The target is a DUF2513 domain-containing protein from Pseudomonadota.

Target sequence: MKRDWDTVRDILTKLESLPSTDHYLSLGDFELTDVSDAYAISYHMELLIEAGLVEGKMSRVLGGGPINFTATRLTWTGHEFLSL

Starting binder sequence: MNKSSLSTAELINSFIFLFFLLMSMPDDDDDDDDDDDDELEKKVLSYLEKLKKENPDEFDKAYKKNKERAKKFLKQ

All structures and binding outcomes here are computed predictions, not measurements.

## Candidate 1

Claim: the variant with p.Glu10Gly, p.Leu11Phe, p.Arg69Glu and p.Phe73Ala is a better predicted binder than the starting design. Agree or disagree?

Prediction: Disagree; it binds far worse. It cannot be placed reliably on the target, so its contacts are unknown. Plausibly, Glu69 repels target Glu50, formerly a salt-bridge partner, and Ala73 is too small to cover target Glu46 and Leu47. The starting design remains the current lead.

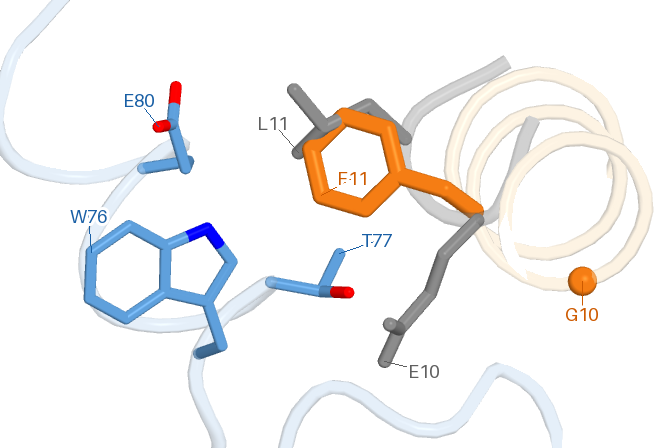
Edits p.Leu11Phe and p.Glu10Gly near target Trp76, Thr77 and Glu80, with old side chains gray, new ones orange and target residues blue. Throughout, dashed lines are the polar contacts of just the one model drawn; the text follows the consensus of the predictions, so the two can differ.

## Candidate 2

Is the variant with p.Phe17Leu and p.Leu18Phe predicted to bind more strongly than the current lead?

Prediction: Yes, far more strongly. In the binder's first helix, Leu18 touches target Leu48 and Phe81; Phe18 also reaches Val8, Leu47, Ala51 and Leu53. Binder Leu17 keeps target Ala51 but gives up Glu50. The ring at 18 probably fills a hydrophobic pocket better, though neither edit is tested alone. Both carry forward.

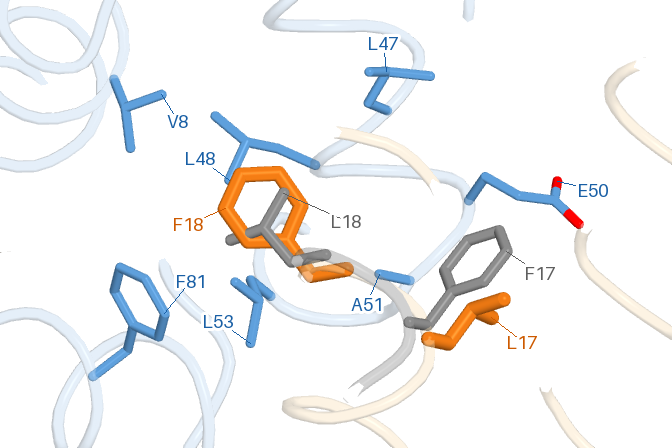
Edits p.Leu18Phe and p.Phe17Leu among target Val8, Leu47, Leu48, Ala51, Leu53 and Phe81.

## Candidate 3

Hypothetically, would p.Ser7Lys, p.Leu22Met, p.Met25Leu and p.Asp28Lys make predicted binding worse or better?

Prediction: Better. In the binder's loop, Lys28 trades a contact with target Lys2 for a salt bridge to Asp4. Flexible Met22 retains target Arg3, Trp5 and Val8 and adds His44. Leu25 lets go of target Met1 and Leu47, while Lys7 stays against target Trp76. The new charge pair and methionine's reach may explain the gain. All four edits join the current lead.

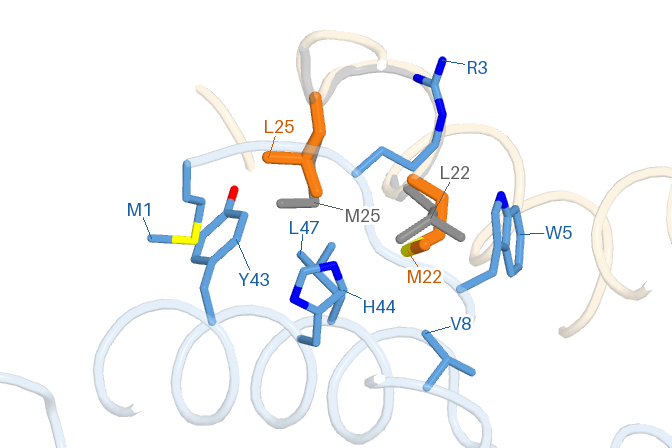
Edits p.Met25Leu and p.Leu22Met with target Arg3, Trp5, Val8, Tyr43 and His44.

## Candidate 4

Claim: the variant with p.Leu25Phe and p.Phe73Met is a better predicted binder than the current lead. Agree or disagree?

Prediction: Disagree; it binds much worse. Phe25 gains target Met1 but loses Lys2, His44 and the backbone hydrogen bond to Arg3. In the binder's third helix, Met73 keeps target Glu50 but not Glu46 or Leu47. A ring seems to suit position 73 better than position 25. Neither edit is kept.

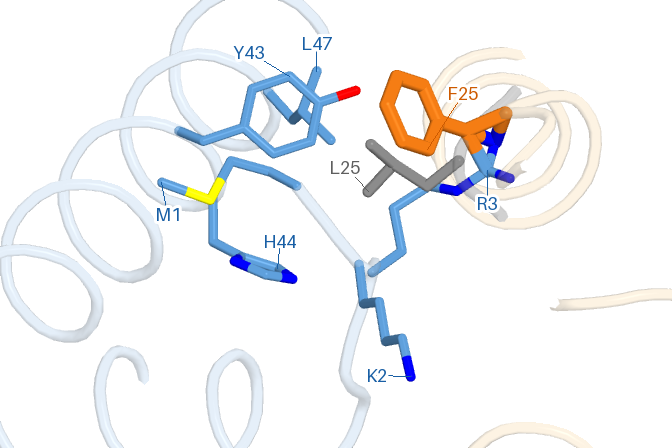
Edit p.Leu25Phe beside target Met1, Lys2, Arg3, Tyr43 and His44.

## Candidate 5

Is the variant with p.Glu10Met and p.Ser14Tyr expected to be a stronger binder?

Prediction: No, it is far weaker. Both first-helix positions lose hydrogen bonds: Glu10's to target Trp76 and Ser14's to the backbone of target Ala51. Methionine is a poor hydrogen-bond partner, and tyrosine probably holds its hydroxyl too far out to replace serine's. The current lead stands.

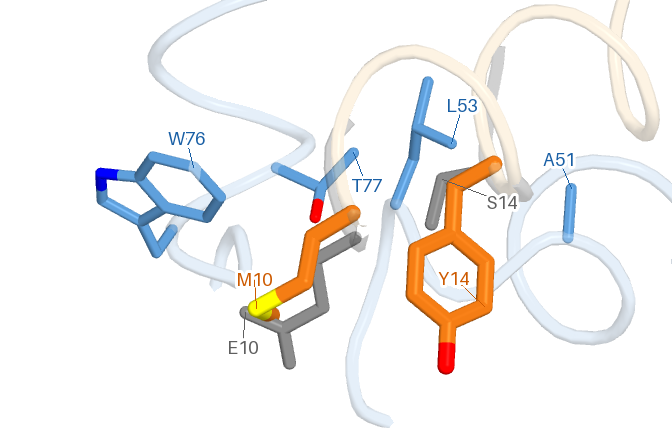
Edits p.Ser14Tyr and p.Glu10Met with target Ala51, Leu53, Trp76 and Thr77.

## Candidate 6

Would p.Lys7Met, p.Met22Trp, p.Pro26Gln and p.Leu40Gln make modelled binding worse or better?

Prediction: Far worse. Bulky Trp22 exchanges target His44 for Asp4, and Gln40, in the binder's second helix, loses target Phe81. Gln26 still bonds to target Arg3, but no longer backbone to backbone; Met7 keeps target Trp76. Crowding at 22 and polarity at 40 are plausible costs. None of these edits is retained.

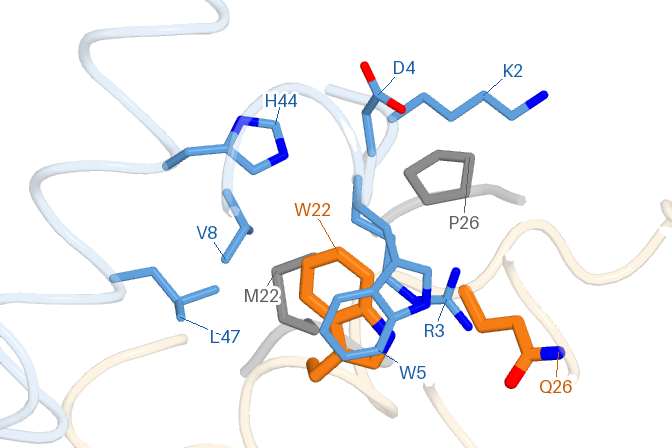
Edits p.Met22Trp and p.Pro26Gln near target Arg3, Asp4, Trp5, Val8 and His44.

## Candidate 7

Claim: p.Leu21Asp with p.Asp27Thr improves predicted binding. Agree or disagree?

Prediction: Disagree; binding is far worse. Binder Leu21 rests against target Leu47 and Glu50, whereas Asp21 keeps only Leu47. A carboxylate is probably unwelcome between a hydrophobic side chain and another acid. In the loop, Thr27 gives up a salt bridge to target Arg3, though that need not be the cause. Both edits are dropped.

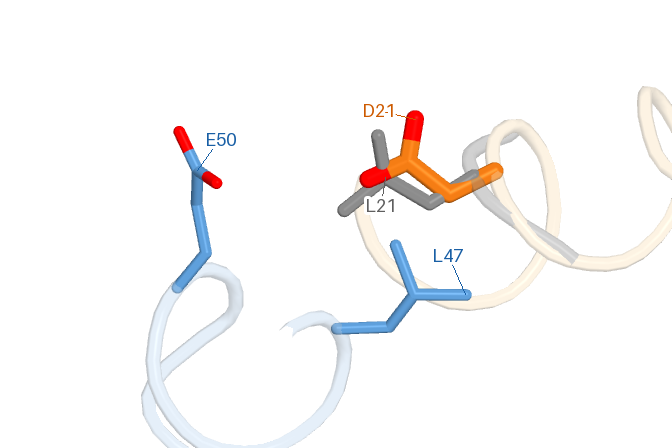
Edit p.Leu21Asp beside target Leu47 and Glu50.

## Candidate 8

Is the variant with p.Phe18Tyr, p.Lys28Phe, p.Asp36Lys and p.Leu40Ile a stronger predicted binder?

Prediction: No, it is much weaker. Tyr18 meets the same target residues as Phe18, but may pay for burying a hydroxyl among them. Phe28 cannot form the salt bridge to target Asp4, Ile40 loses target Phe81, and Lys36 makes no lasting contact. The blame cannot be apportioned, and the current lead stays.

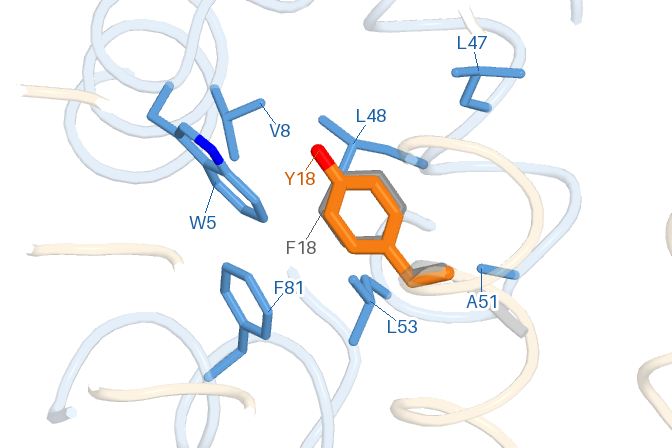
Edit p.Phe18Tyr among target Trp5, Val8, Leu47, Leu48, Leu53 and Phe81.

## Candidate 9

Hypothetically, would p.Leu25Asn and p.Tyr47Met make predicted binding worse or better?

Prediction: Much worse. Leu25 lies against target Lys2, Arg3, Tyr43 and His44, while polar Asn25 holds none of them. Neighbouring binder residues Met23 and Pro26 lose contacts too. Since second-helix Met47 still touches target Leu84, a loosened loop is the likelier cause. Neither edit carries forward.

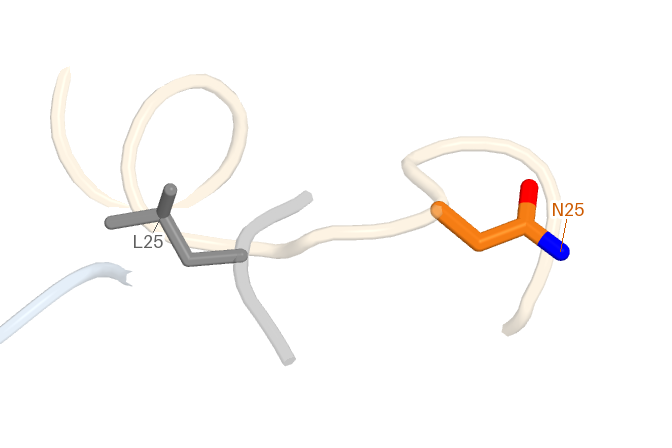
Edit p.Leu25Asn, with the old binder laid onto the new pose and no target residue near enough to draw.

## Candidate 10

Claim: the variant with p.Phe15Met, p.Phe18Leu, p.Leu25Phe and p.Glu41Arg is a better predicted binder than the current lead. Agree or disagree?

Prediction: Disagree; it binds far worse. Leu18 loses target Trp5, Val8, Leu47 and Leu48, and Met15 retains only target Phe81, suggesting that the first helix needs its rings to fill this surface. Phe25 disengages, and Arg41 cannot pair with target Arg3 as glutamate does. The current lead is unchanged.

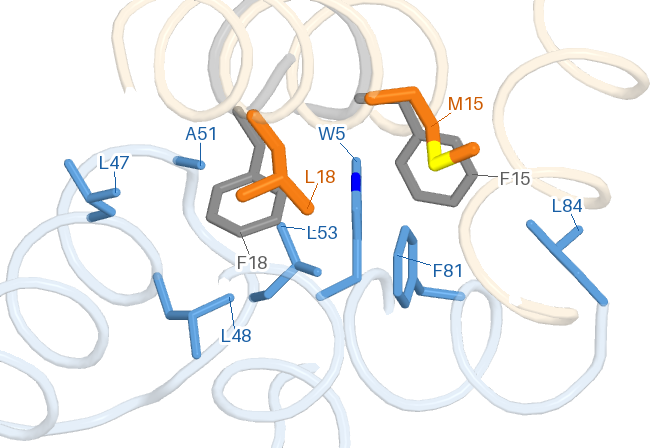
Edits p.Phe18Leu and p.Phe15Met with target Trp5, Leu47, Leu48, Leu53 and Phe81.

## Candidate 11

Is the variant with p.Leu21Gln and p.Arg69Glu expected to bind more strongly?

Prediction: No, far more weakly. Both positions lose target Glu50: Gln21 touches only target Leu47, and Glu69 forfeits arginine's salt bridge and hydrogen bond. Poorer hydrophobic cover at 21, charge repulsion at 69 or both could be responsible. The edits are discarded.

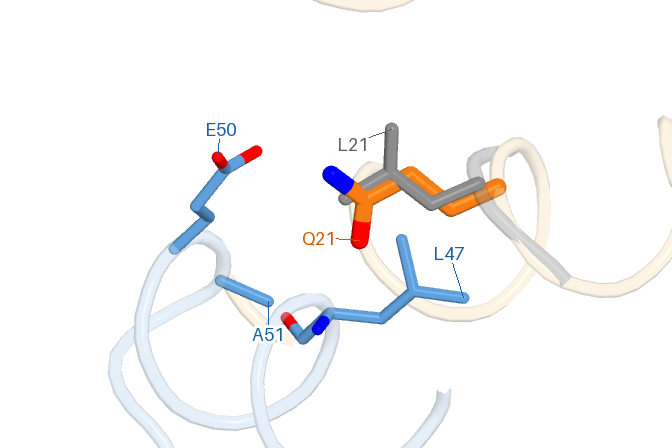
Edit p.Leu21Gln near target Leu47, Glu50 and Ala51.

## Candidate 12

Would p.Met23Phe and p.Glu41Leu make computed binding worse or better?

Prediction: Worse. Phe23 still touches target Arg3 and Trp5 but loses the backbone hydrogen bond to Arg3. Leu41 loses glutamate's salt bridge to target Arg3 and hydrogen bond to Trp5. Binder Asp35 picks up both of those interactions, perhaps softening the loss. The current lead stays.

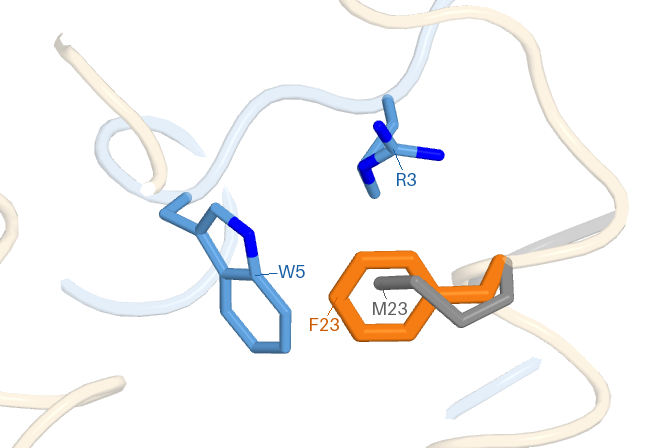
Edit p.Met23Phe beside target Arg3 and Trp5.

## Candidate 13

Claim: p.Lys7Phe, p.Leu11Phe, p.Arg69Tyr and p.Phe73Tyr together improve predicted binding. Agree or disagree?

Prediction: Disagree; binding is much worse. Phe11 keeps leucine's partners, but binder Phe7 and Glu10 come away from target Trp76, possibly because the larger ring crowds that site. Tyr69 and Tyr73 hydrogen-bond to target Glu50 and Glu46, respectively, which evidently does not compensate. No edit is kept.

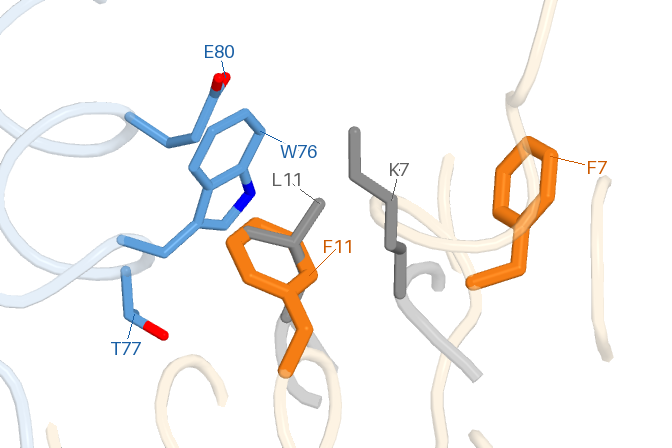
Edits p.Leu11Phe and p.Lys7Phe with target Trp76, Thr77 and Glu80.

## Candidate 14

Is the variant with p.Ser14Met and p.Asp27Trp a stronger predicted binder?

Prediction: No, it is far weaker. Met14 touches target Gly52 and Thr77 but has no hydroxyl for the Ala51 backbone. As in candidate 5, a small polar residue seems to fit best there. Trp27 makes no stable contact, and binder Pro26 loses its backbone bond to target Arg3. The current lead stands.

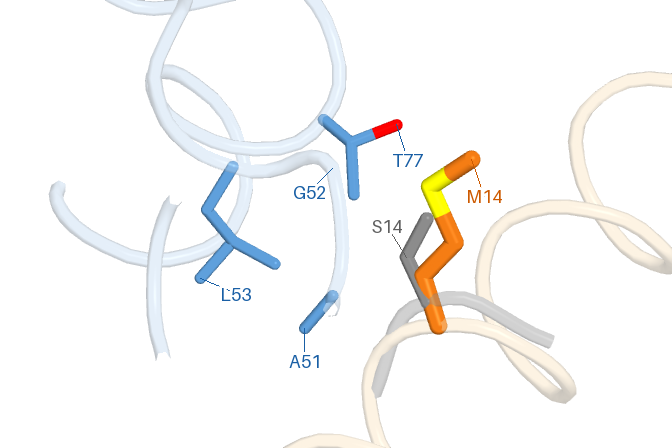
Edit p.Ser14Met near target Ala51, Gly52, Leu53 and Thr77.

## Candidate 15

Hypothetically, would p.Glu10Met, p.Phe19Tyr, p.Leu25Phe and p.Leu40Asn make predicted binding worse or better?

Prediction: Far worse. Met10 loses the hydrogen bond to target Trp76, first-helix Tyr19 leaves target Trp5, and Phe25 again disengages. Asn40 gains a hydrogen bond to target Arg9 but surrenders Phe81. The scattered loss of hydrophobic contact probably outweighs that bond. All four edits are dropped.

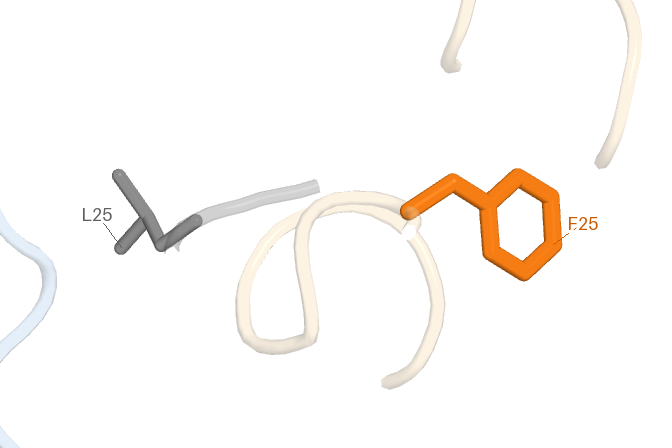
Edit p.Leu25Phe, with the old binder overlaid on the new pose and no target residue close enough to show.

## Candidate 16

Claim: the variant with p.Leu11Ala, p.Pro26Leu, p.Asp37Glu and p.Tyr47Ile is a better predicted binder than the current lead. Agree or disagree?

Prediction: Disagree; it binds far worse. Leu11 spans target Trp76, Thr77 and Glu80, whereas Ala11 only grazes Thr77. Leu26 loses the backbone bond to target Arg3, Glu37 has no steady partner, and Ile47 keeps target Leu84. The binder shifts on the target, perhaps because both helix and loop lose support. Nothing carries forward.

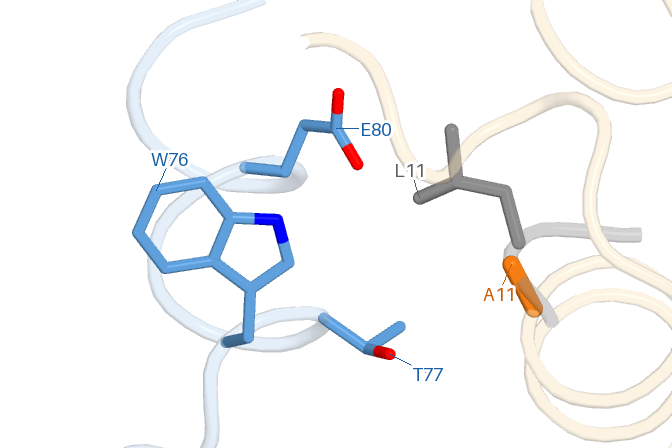
Edit p.Leu11Ala beside target Trp76, Thr77 and Glu80.

## Candidate 17

Is the variant with p.Glu10Asp, p.Phe18Leu, p.Leu21Gly and p.Pro26Phe expected to be a stronger binder?

Prediction: No, it is much weaker. Shorter Asp10 misses the hydrogen bond to target Trp76, Leu18 loses target Val8 and Ala51, and Gly21 scarcely reaches the target. These smaller residues probably leave gaps, and glycine may destabilize the helix. Phe26 also loses the backbone bond to target Arg3. The current lead remains.

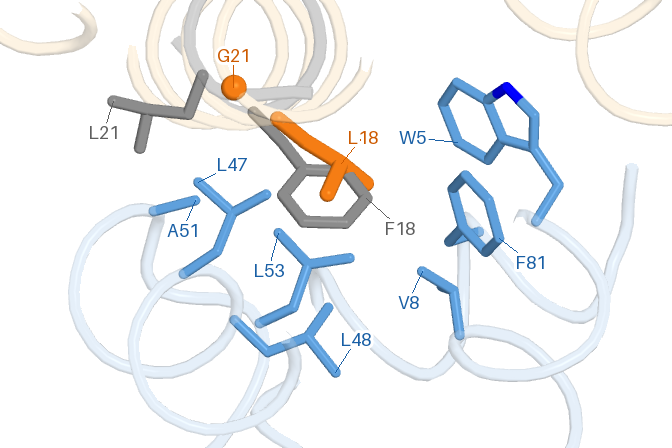
Edits p.Phe18Leu and p.Leu21Gly among target Trp5, Val8, Leu47, Ala51 and Phe81.

## Candidate 18

Would p.Asp27Pro, p.Leu40Met, p.Val44Leu and p.Lys72Ala make modelled binding worse or better?

Prediction: Better. Met40 keeps target Trp5 and Phe81 and extends to Val8 and Arg9. Leu44 touches target Phe81 as valine does, and position 72 has no steady contact before or after. Pro27 gives up the salt bridge to target Arg3, and binder Arg69 loses its bonds to target Glu50, so neither pairing appears essential. Fuller packing at 40 or a stiffer loop may explain the gain. All four edits are kept.

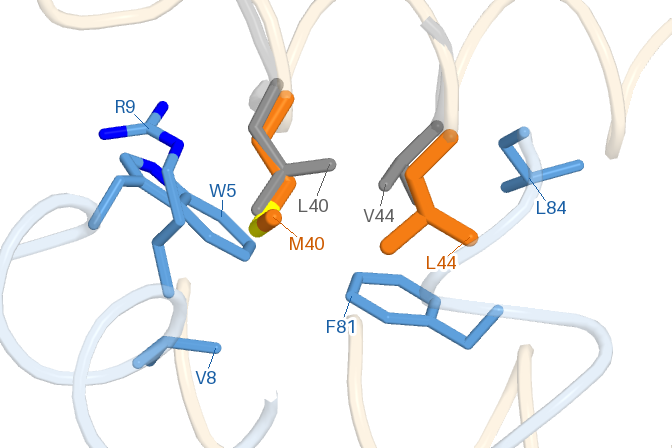
Edits p.Leu40Met and p.Val44Leu with target Trp5, Val8, Arg9, Phe81 and Leu84.

## What this target wants

Candidate 18, which inherits the edits of candidates 2 and 3, is the best design overall. Its interface is confidently modelled, and it is predicted to bind far better than the start.

Final sequence: MNKSSLKTAELINSFILFFFLMMSLPPKDDDDDDDDDDEMEKKLLSYLEKLKKENPDEFDKAYKKNKERAKAFLKQ

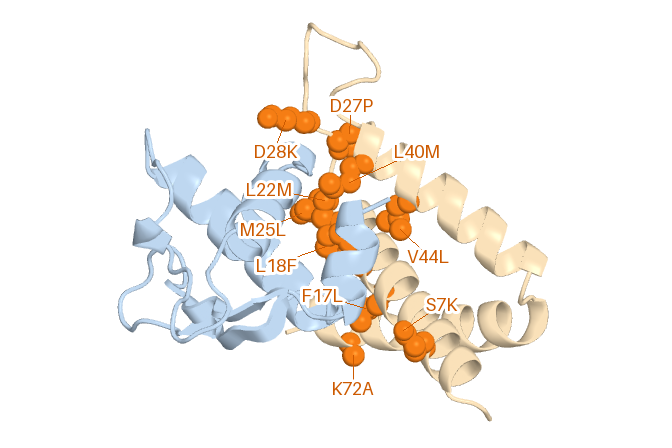
The whole final complex, with the target pale blue, the binder pale orange and side chains that differ from the start as orange spheres.

Because edits always come in groups, preferences at single positions are inferences. The predictions favor a hydrophobic face on the binder's first helix, centred on Phe18 in the pocket around target Val8, Leu48, Leu53 and Phe81. Beside it, they favor Leu11 against target Trp76, Phe15 against target Phe81, Leu21 against target Leu47, and small, polar Ser14 bonding to the backbone of target Ala51.

Further along, they favor binder Met22, Met23, Leu25 and Pro26, which make backbone hydrogen bonds with target Arg3, and a positive residue at 28 facing target Asp4. Flexible, nonpolar Met40 and hydrogen-bonding Glu41 suit target Trp5, while aromatic Phe73 covers target Glu46, Leu47 and Glu50.

The predictions disfavor shrinking or hydroxylating binder Phe18, enlarging Ser14, changing the size of Leu11, or replacing Pro26. They also disfavor polar residues at 21, 25 or 40, bulky rings at 22 or 25, and an acid at 69 near target Glu50.